The target was a Class II Aldolase and Adducin domain protein from Eubacteriales, possibly a single domain of it. The site comprised its N-terminal helix and the neighbouring strands and loops.

Target sequence: MYEEFIYRQAVRQTKQDMLKVGVRLAEKGLLIGKGGNYSVRIGENQMLLTASGFCKSEIGEEQISLVDLDGNLLDGLKPAADIRMHLEVYRSMPDIRAIVHSHPPVMTGFAMSNYTFGDFCMPEAMLDIGGIEVTDFSVPTTEEVAQVVHKCIVKNPDVRALILKGHGVLCLSPLDVMDACYKLECLEAVGQAILVTKALGGAYRMTPREIEGVRALLAKK

Starting minibinder, 63 residues: MTWAEAEARRKRELIEALAEVQGNPSLSPEEKARAQLELMIDAAAKGLSRKSIREAYEIAKES

In silico complex, binder last:
Amino acid sequence: MYEEFIYRQAVRQTKQDMLKVGVRLAEKGLLIGKGGNYSVRIGENQMLLTASGFCKSEIGEEQISLVDLDGNLLDGLKPAADIRMHLEVYRSMPDIRAIVHSHPPVMTGFAMSNYTFGDFCMPEAMLDIGGIEVTDFSVPTTEEVAQVVHKCIVKNPDVRALILKGHGVLCLSPLDVMDACYKLECLEAVGQAILVTKALGGAYRMTPREIEGVRALLAKK
Amino acid sequence: MTWAEAEARRKRELIEALAEVQGNPSLSPEEKARAQLELMIDAAAKGLSRKSIREAYEIAKES
């Protein structure tokens, strides 16, 4: 009974946080139509995942499904069509607790380009987001999505934001779904900053001393 | 990091948090119980197993 109460409250709290993500992203113009989905891992073999076919700012707890990490629906409505990338992340990254996917206008534009983030560095973004990788193109909702995501994880096990070529973005958090949401907001702001710097002749490059200062700050934690 | 390593870290963090509440002289027994329950709910929401939460509570209670 005591354990069951703790777990019921944890699931309810988690679902409420997932609903807040939808409202927050919609308020910031980062949700487009019925696009986007988010999930939270609730143990070794299960996750909560938003259901397919809804505007995610207008859902309730009934539109959050329970799914195992083999992709079987355990409770609720048909889960998001993008389930394969959520499954791939949780299978490959045991420390990741939450995932937020959407099609934010600026970063979706970057996803449709050949731009990479190797040359651009914003110290605050490095602290707030973590590693950024750009996937190869894959046909959305197919097994190809899992393959291109897996490749990025192998390349950079500390990846926290994936730019899904031709699709949108996927933000990962080892903490919770609100943190994954904040990473997506920060990623969009980075995209806006990059556009501004491109218009002004390109971003400045940090000196080696400045880079080392940021690295030292990151290492102290 | 493996799932088992992540579980162990989360369990250790919960033990420490529960023990800190237990040893806080500013809290009444009722306030301690409520704070510890909230910590266990939060840990469950972050994916810590039922077994690990039960064990963490018993360990912290003995300290």

Structures and outcomes were both computed, not measured, with outcomes reflecting how a structure prediction model rated each interface.

In the starting design, the binder's second helix laid Leu37, Met40 and Ile41 around target Ile6. From the third helix, Arg50 rested on target Tyr7 and Arg54 formed a salt bridge with target Glu3. From the first, Trp3 covered target Arg41, Gly43, Glu44 and Pro94, while Arg10 lay against target Arg97. All mutations were in the binder, each made on the running best.

I41T scored below the starting design. In the second helix, binder Ile41 had packed against target Ile6 and Gln9, and with threonine no reliable pose was predicted. Threonine keeps the branched shape but is smaller and carries a hydroxyl, probably a poorer match for the nonpolar Ile6.

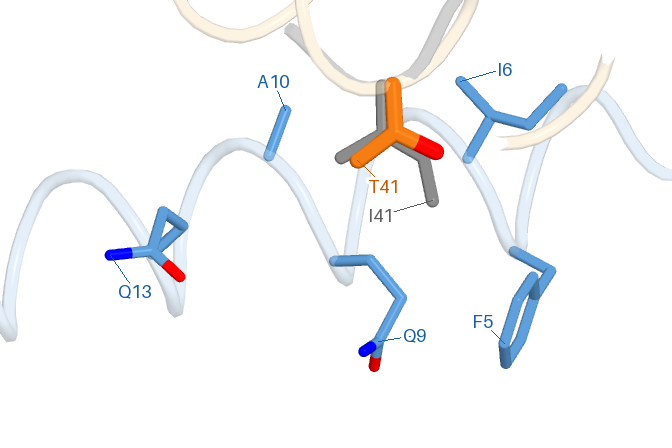
I41T, with the old side chain in gray, the new one in orange, and target Phe5, Ile6, Gln9, Ala10 and Gln13 in blue. Here and below, any dashes link polar atoms that lie close in one sampled model; the text follows the consensus of the predictions, so the two can differ.

A44I also scored below the start. Binder Ala44, a turn further along, had only grazed target Ile6 and Ala10, and the isoleucine design could not be placed with confidence. A side chain that branches next to the backbone may have been too wide for this gap.

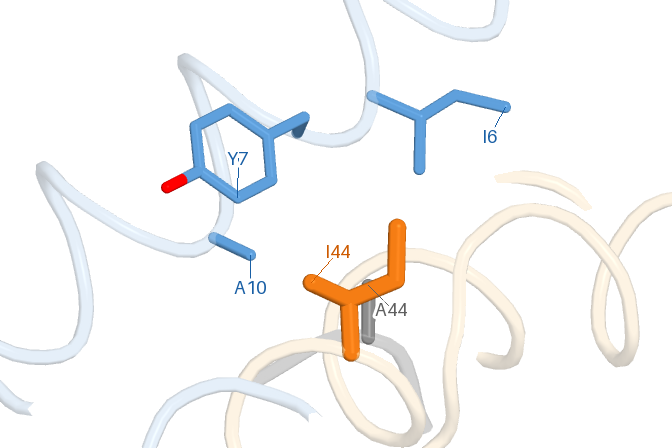
A44I beside target Ile6, Tyr7 and Ala10.

With I41N, the design scored below the start. The packing on target Ile6 and Gln9 gave way to an uncertain pose. Asparagine is close to isoleucine in size, but its amide is costly to bury without hydrogen-bond partners, which may explain the loss.

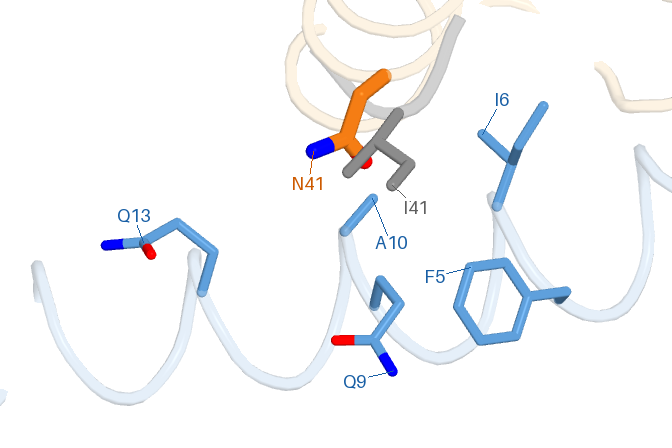
I41N among target Phe5, Ile6, Gln9, Ala10 and Gln13.

I41Y scored below the start as well. No dependable complex emerged to show whether tyrosine could take over the contacts with target Ile6 and Gln9. With a large ring failing alongside smaller polar groups, the position seemed to need a particular shape as well as nonpolar surface.

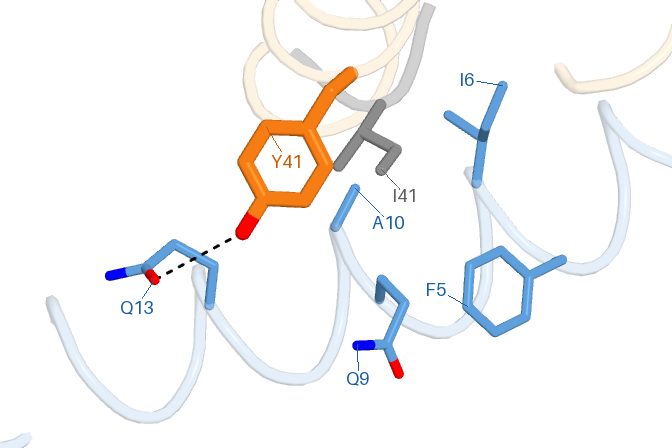
I41Y facing target Ile6, Gln9 and their helical neighbours.

R50L scored above the start and became the running best. Arginine at this third-helix position had touched only target Tyr7, whereas leucine packed against Glu3, Ile6 and Tyr7. A compact hydrocarbon plausibly fitted the helix face better and extended the nonpolar patch around target Ile6.

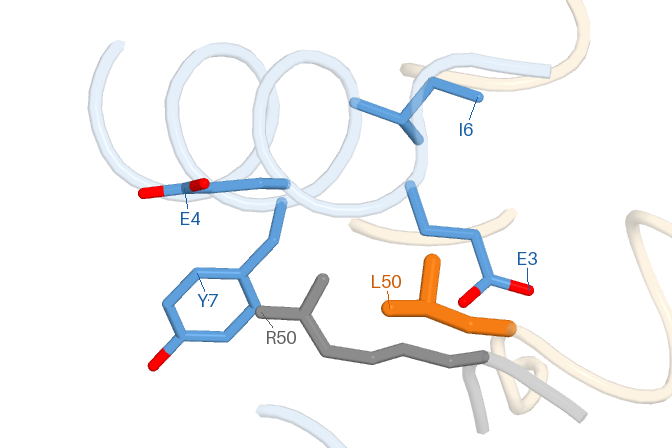
R50L with target Glu3, Glu4, Ile6 and Tyr7.

I41A scored far below the new running best. Binder Ile41 by then contacted target Ala10 as well as Ile6 and Gln9, and alanine left the pose in doubt. Its methyl group presumably could not fill that space, suggesting that being nonpolar was not enough.

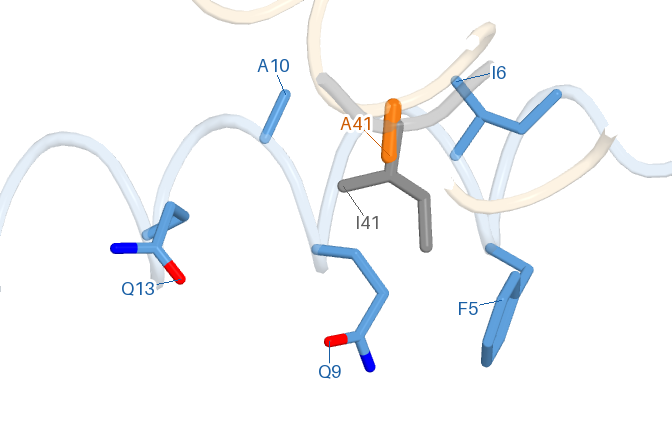
I41A near target Phe5, Ile6, Gln9, Ala10 and Gln13.

The A44K design scored above the running best, and the mutation was carried forward with R50L. Where alanine had only brushed the target, lysine lay along target Ile6, Tyr7 and Ala10 and hydrogen-bonded to the backbone of target Ile42. Its slim, flexible chain could apparently pass where isoleucine had not fitted, supplying nonpolar contact along its length and a hydrogen-bond donor at its tip.

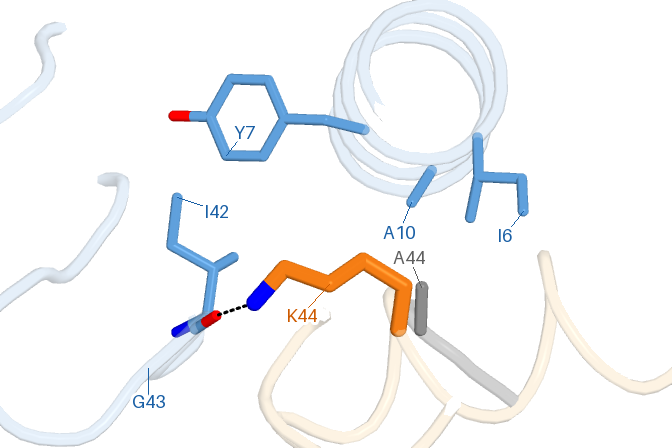
A44K with target Ile6, Tyr7, Ala10, Ile42 and Gly43.

W3H + I41M scored far below the running best. Binder Trp3 had spread across target Arg41, Gly43, Glu44, Pro94 and Arg97, while Ile41 sat on the target helix, and the double mutant had no trustworthy pose. Histidine offers less surface than tryptophan, and methionine is floppier than isoleucine, so either or both could have been responsible.

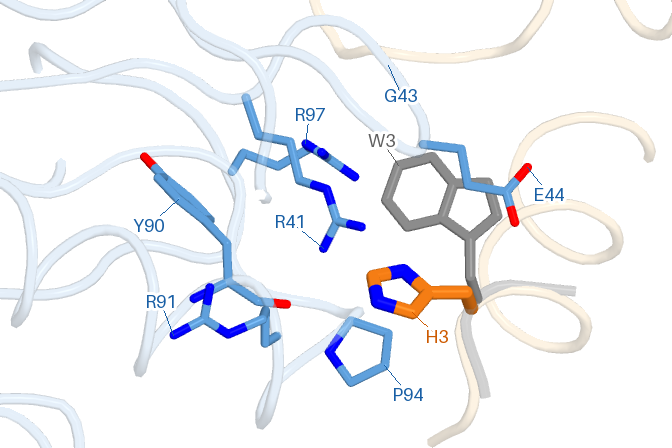
W3H, with the variant laid onto the earlier design's pose, near target Arg41, Gly43, Glu44, Pro94 and Arg97.

L50G gave a design that scored far below the running best. Binder Leu50 had been resting on target Glu3 and Ile6, and without it the placement became uncertain. Glycine has no side chain to pack and also tends to loosen helices, and both effects may have mattered.

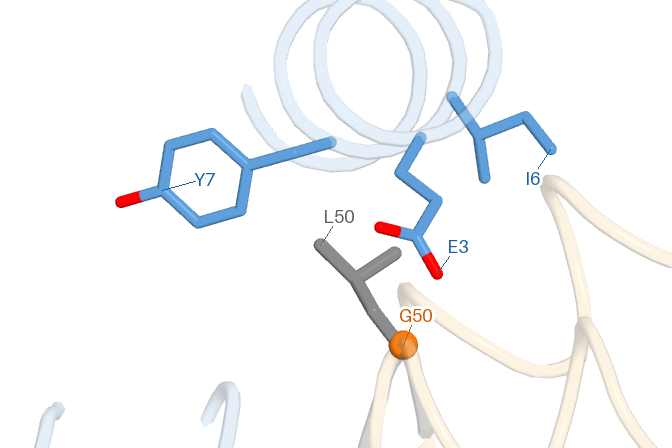
L50G opposite target Glu3, Ile6 and Tyr7.

L50R, a return to the starting residue, scored far below the running best. Leucine's contacts with target Glu3 and Ile6 were again replaced by an unsettled pose. Since arginine is comfortable in helices, this pointed to the fit of leucine itself, and Lys44 did not make up for its absence.

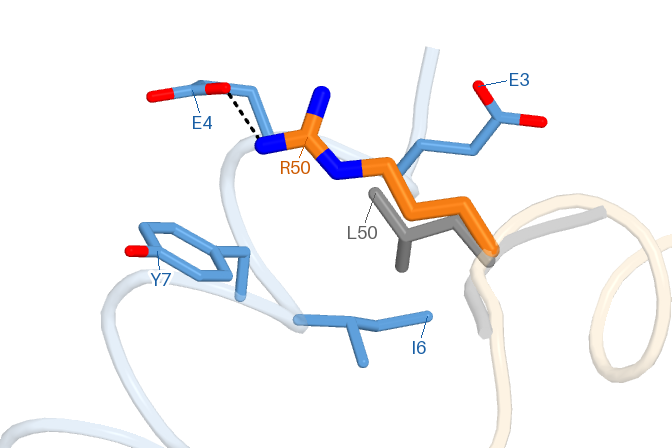
L50R alongside target Glu3, Glu4, Ile6 and Tyr7.

Together, I41Y + K46Y scored far below the running best. Binder Ile41 had packed on target Ile6, Gln9 and Ala10, and Lys46 had made a backbone hydrogen bond to target Arg97; the new design could not be positioned reliably. I41Y had already done harm alone, making it a likely contributor, but the part played by K46Y could not be separated.

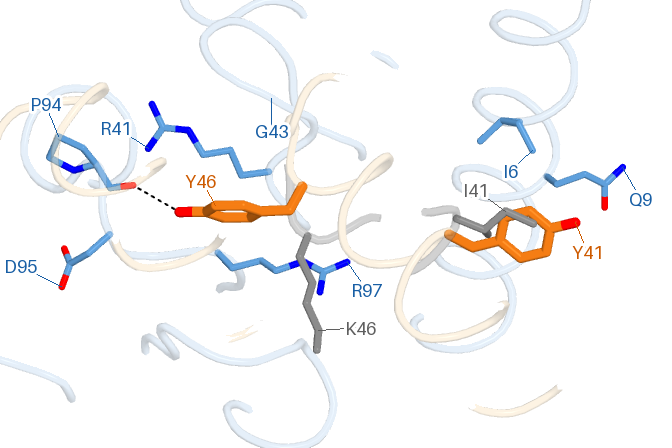
I41Y + K46Y with target residues including Ile6, Gln9, Asp95 and Arg97.

M1S + A6V scored above the running best, and both mutations were kept. At the binder's N-terminus, methionine had made only glancing contact with target Pro94 and Asp95, whereas serine hydrogen-bonded to Asp95. In the first helix, Ala6 had lacked a steady partner, and valine packed against both of those loop residues. Binder Lys46 also gained packing on target Arg97. A small hydroxyl suits a carboxylate and valine suits a proline ring, but neither mutation was tried alone.

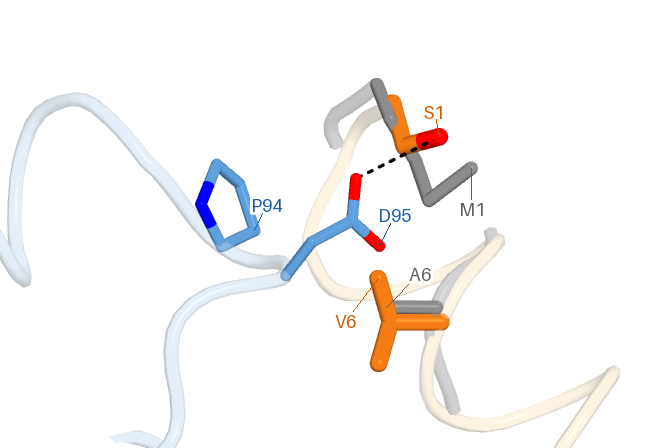
M1S + A6V beside target Pro94 and Asp95.

With R54I, the design scored far below the running best. In the third helix, Arg54 had packed on target Met1 and formed the salt bridge with target Glu3. Isoleucine still touched Glu3 but lost both earlier interactions, suggesting that this acidic spot favored a long, positively charged partner.

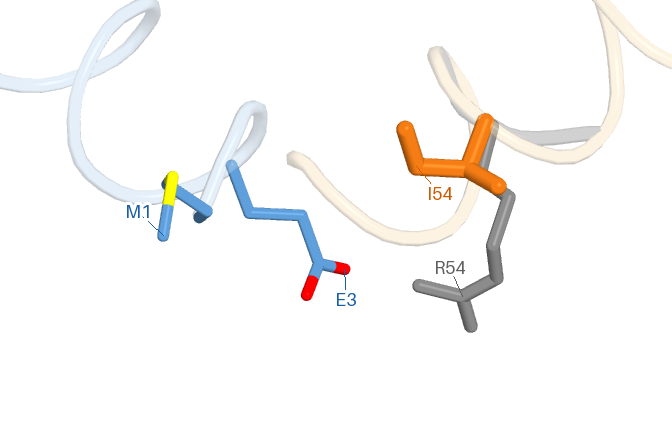
R54I with target Met1 and Glu3.

D42P scored far below the running best. Neither aspartate nor proline held a steady target contact here, yet binder Val6 lost its packing on target Asp95, and Leu50 lost its packing on target Ile6. Proline lacks the backbone NH that a helix uses, so it probably distorted the second helix and shifted distant contacts.

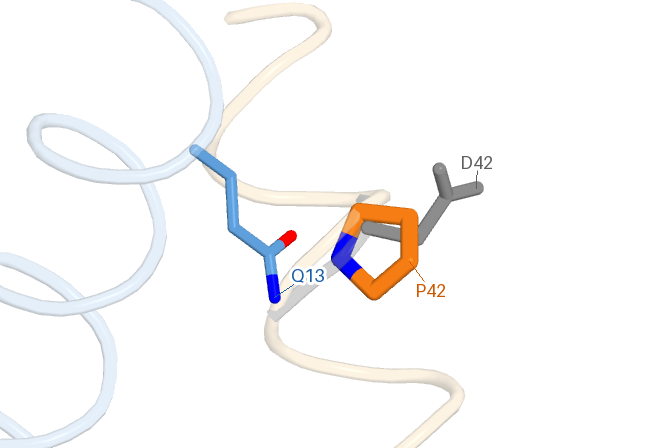
D42P near target Gln13.

The G47W design scored far below the running best. In the loop after the second helix, glycine had skimmed target Arg41, Ile42, Gly43 and Arg97, and tryptophan packed against them all. However, binder Trp3 lost contact with target Pro94, and Ala45 lost a backbone hydrogen bond to target Arg97. The ring may have wedged the surfaces apart, or the turn may have needed glycine's flexibility.

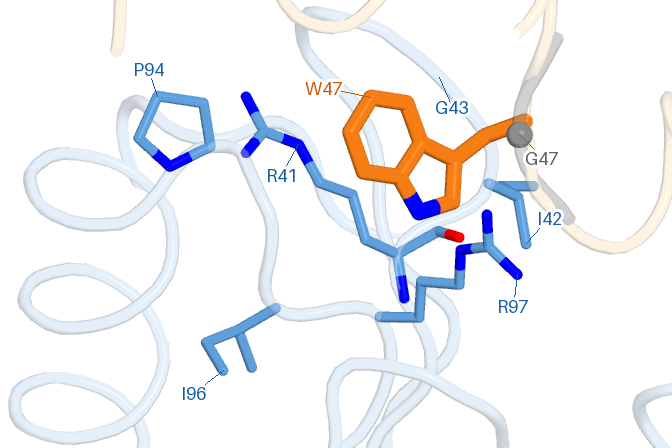
G47W among target Arg41, Ile42, Gly43, Pro94, Ile96 and Arg97.

K46W scored about level with the running best and was not kept. Like lysine, tryptophan at the end of the second helix packed on target Arg97 and made the backbone hydrogen bond to it. Elsewhere, binder Asp42 gained a hydrogen bond to target Gln13, while Arg10 lost its like-charge contact with target Arg97 and Ala45 lost its backbone bond to that residue. These changes may have cancelled out.

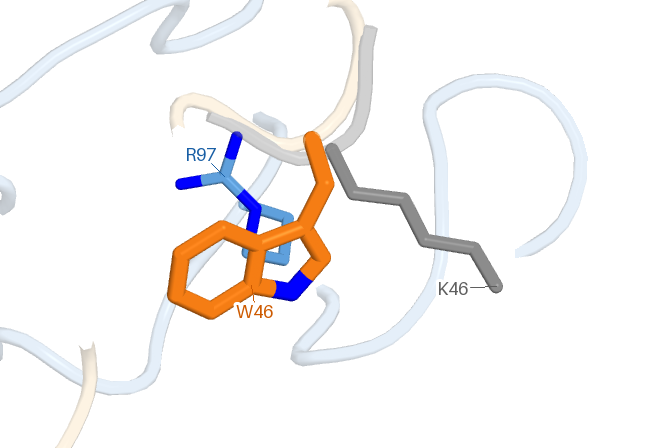
K46W next to target Arg97.

R10L scored above the running best and was retained. In the first helix, Arg10 had packed on target Arg97, bringing positive charges close together. Leucine made no lasting target contact, and binder Asp42 gained a hydrogen bond to target Gln13. Relief of charge repulsion was a likely reason for the gain, perhaps helped by the new bond.

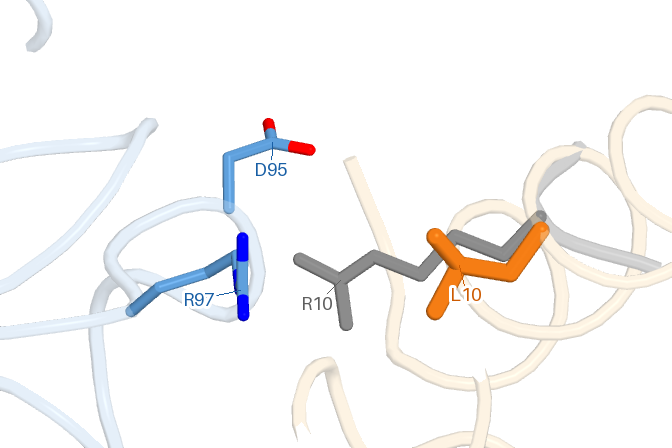
R10L with target Asp95 and Arg97.

The best design overall carried M1S + A6V + R10L + A44K + R50L. It scored far above the start, and its interface was predicted with confidence.

Final sequence: STWAEVEARLKRELIEALAEVQGNPSLSPEEKARAQLELMIDAKAKGLSLKSIREAYEIAKES

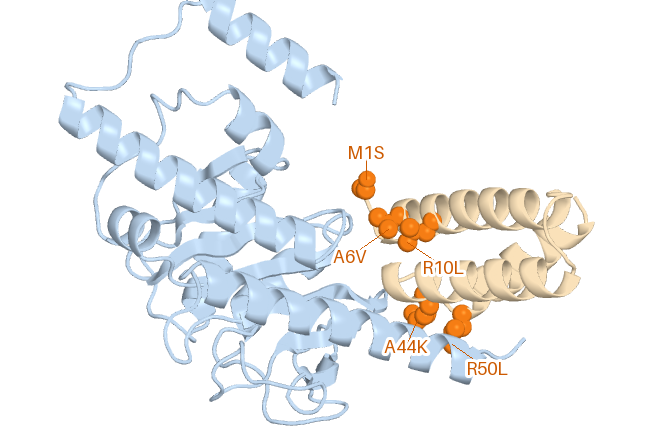
The final complex, with the target in pale blue, the binder in pale orange, and side chains that differ from the start as orange spheres.

On the target's N-terminal helix, the predictions favored a closely fitted nonpolar patch around Ile6, supplied by binder Leu37, Met40, Ile41 and Leu50. Isoleucine outscored every alternative tried at binder position 41, as leucine did at 50. At the edges of the patch they favored long, positively charged side chains: Lys44 reaching the backbone of target Ile42, and Arg54 pairing with target Glu3.

Over the strands and loops, the favored design kept the broad ring of Trp3 on target Arg41, Gly43 and Glu44. It met target Pro94 and Asp95 with the small polar Ser1 and nonpolar Val6, supported only as a pair, and with a salt bridge from binder Arg9 to Asp95. Target Arg97 was approached through binder Ala45's backbone hydrogen bond and packing from position 46, where lysine and tryptophan did about equally well, while neutral leucine was preferred to arginine at position 10. The predictions argued against small, polar or bulky aromatic residues at binder position 41, isoleucine at 44 or 54, glycine or arginine at 50, proline at 42 within the helix, and tryptophan in place of the loop's Gly47.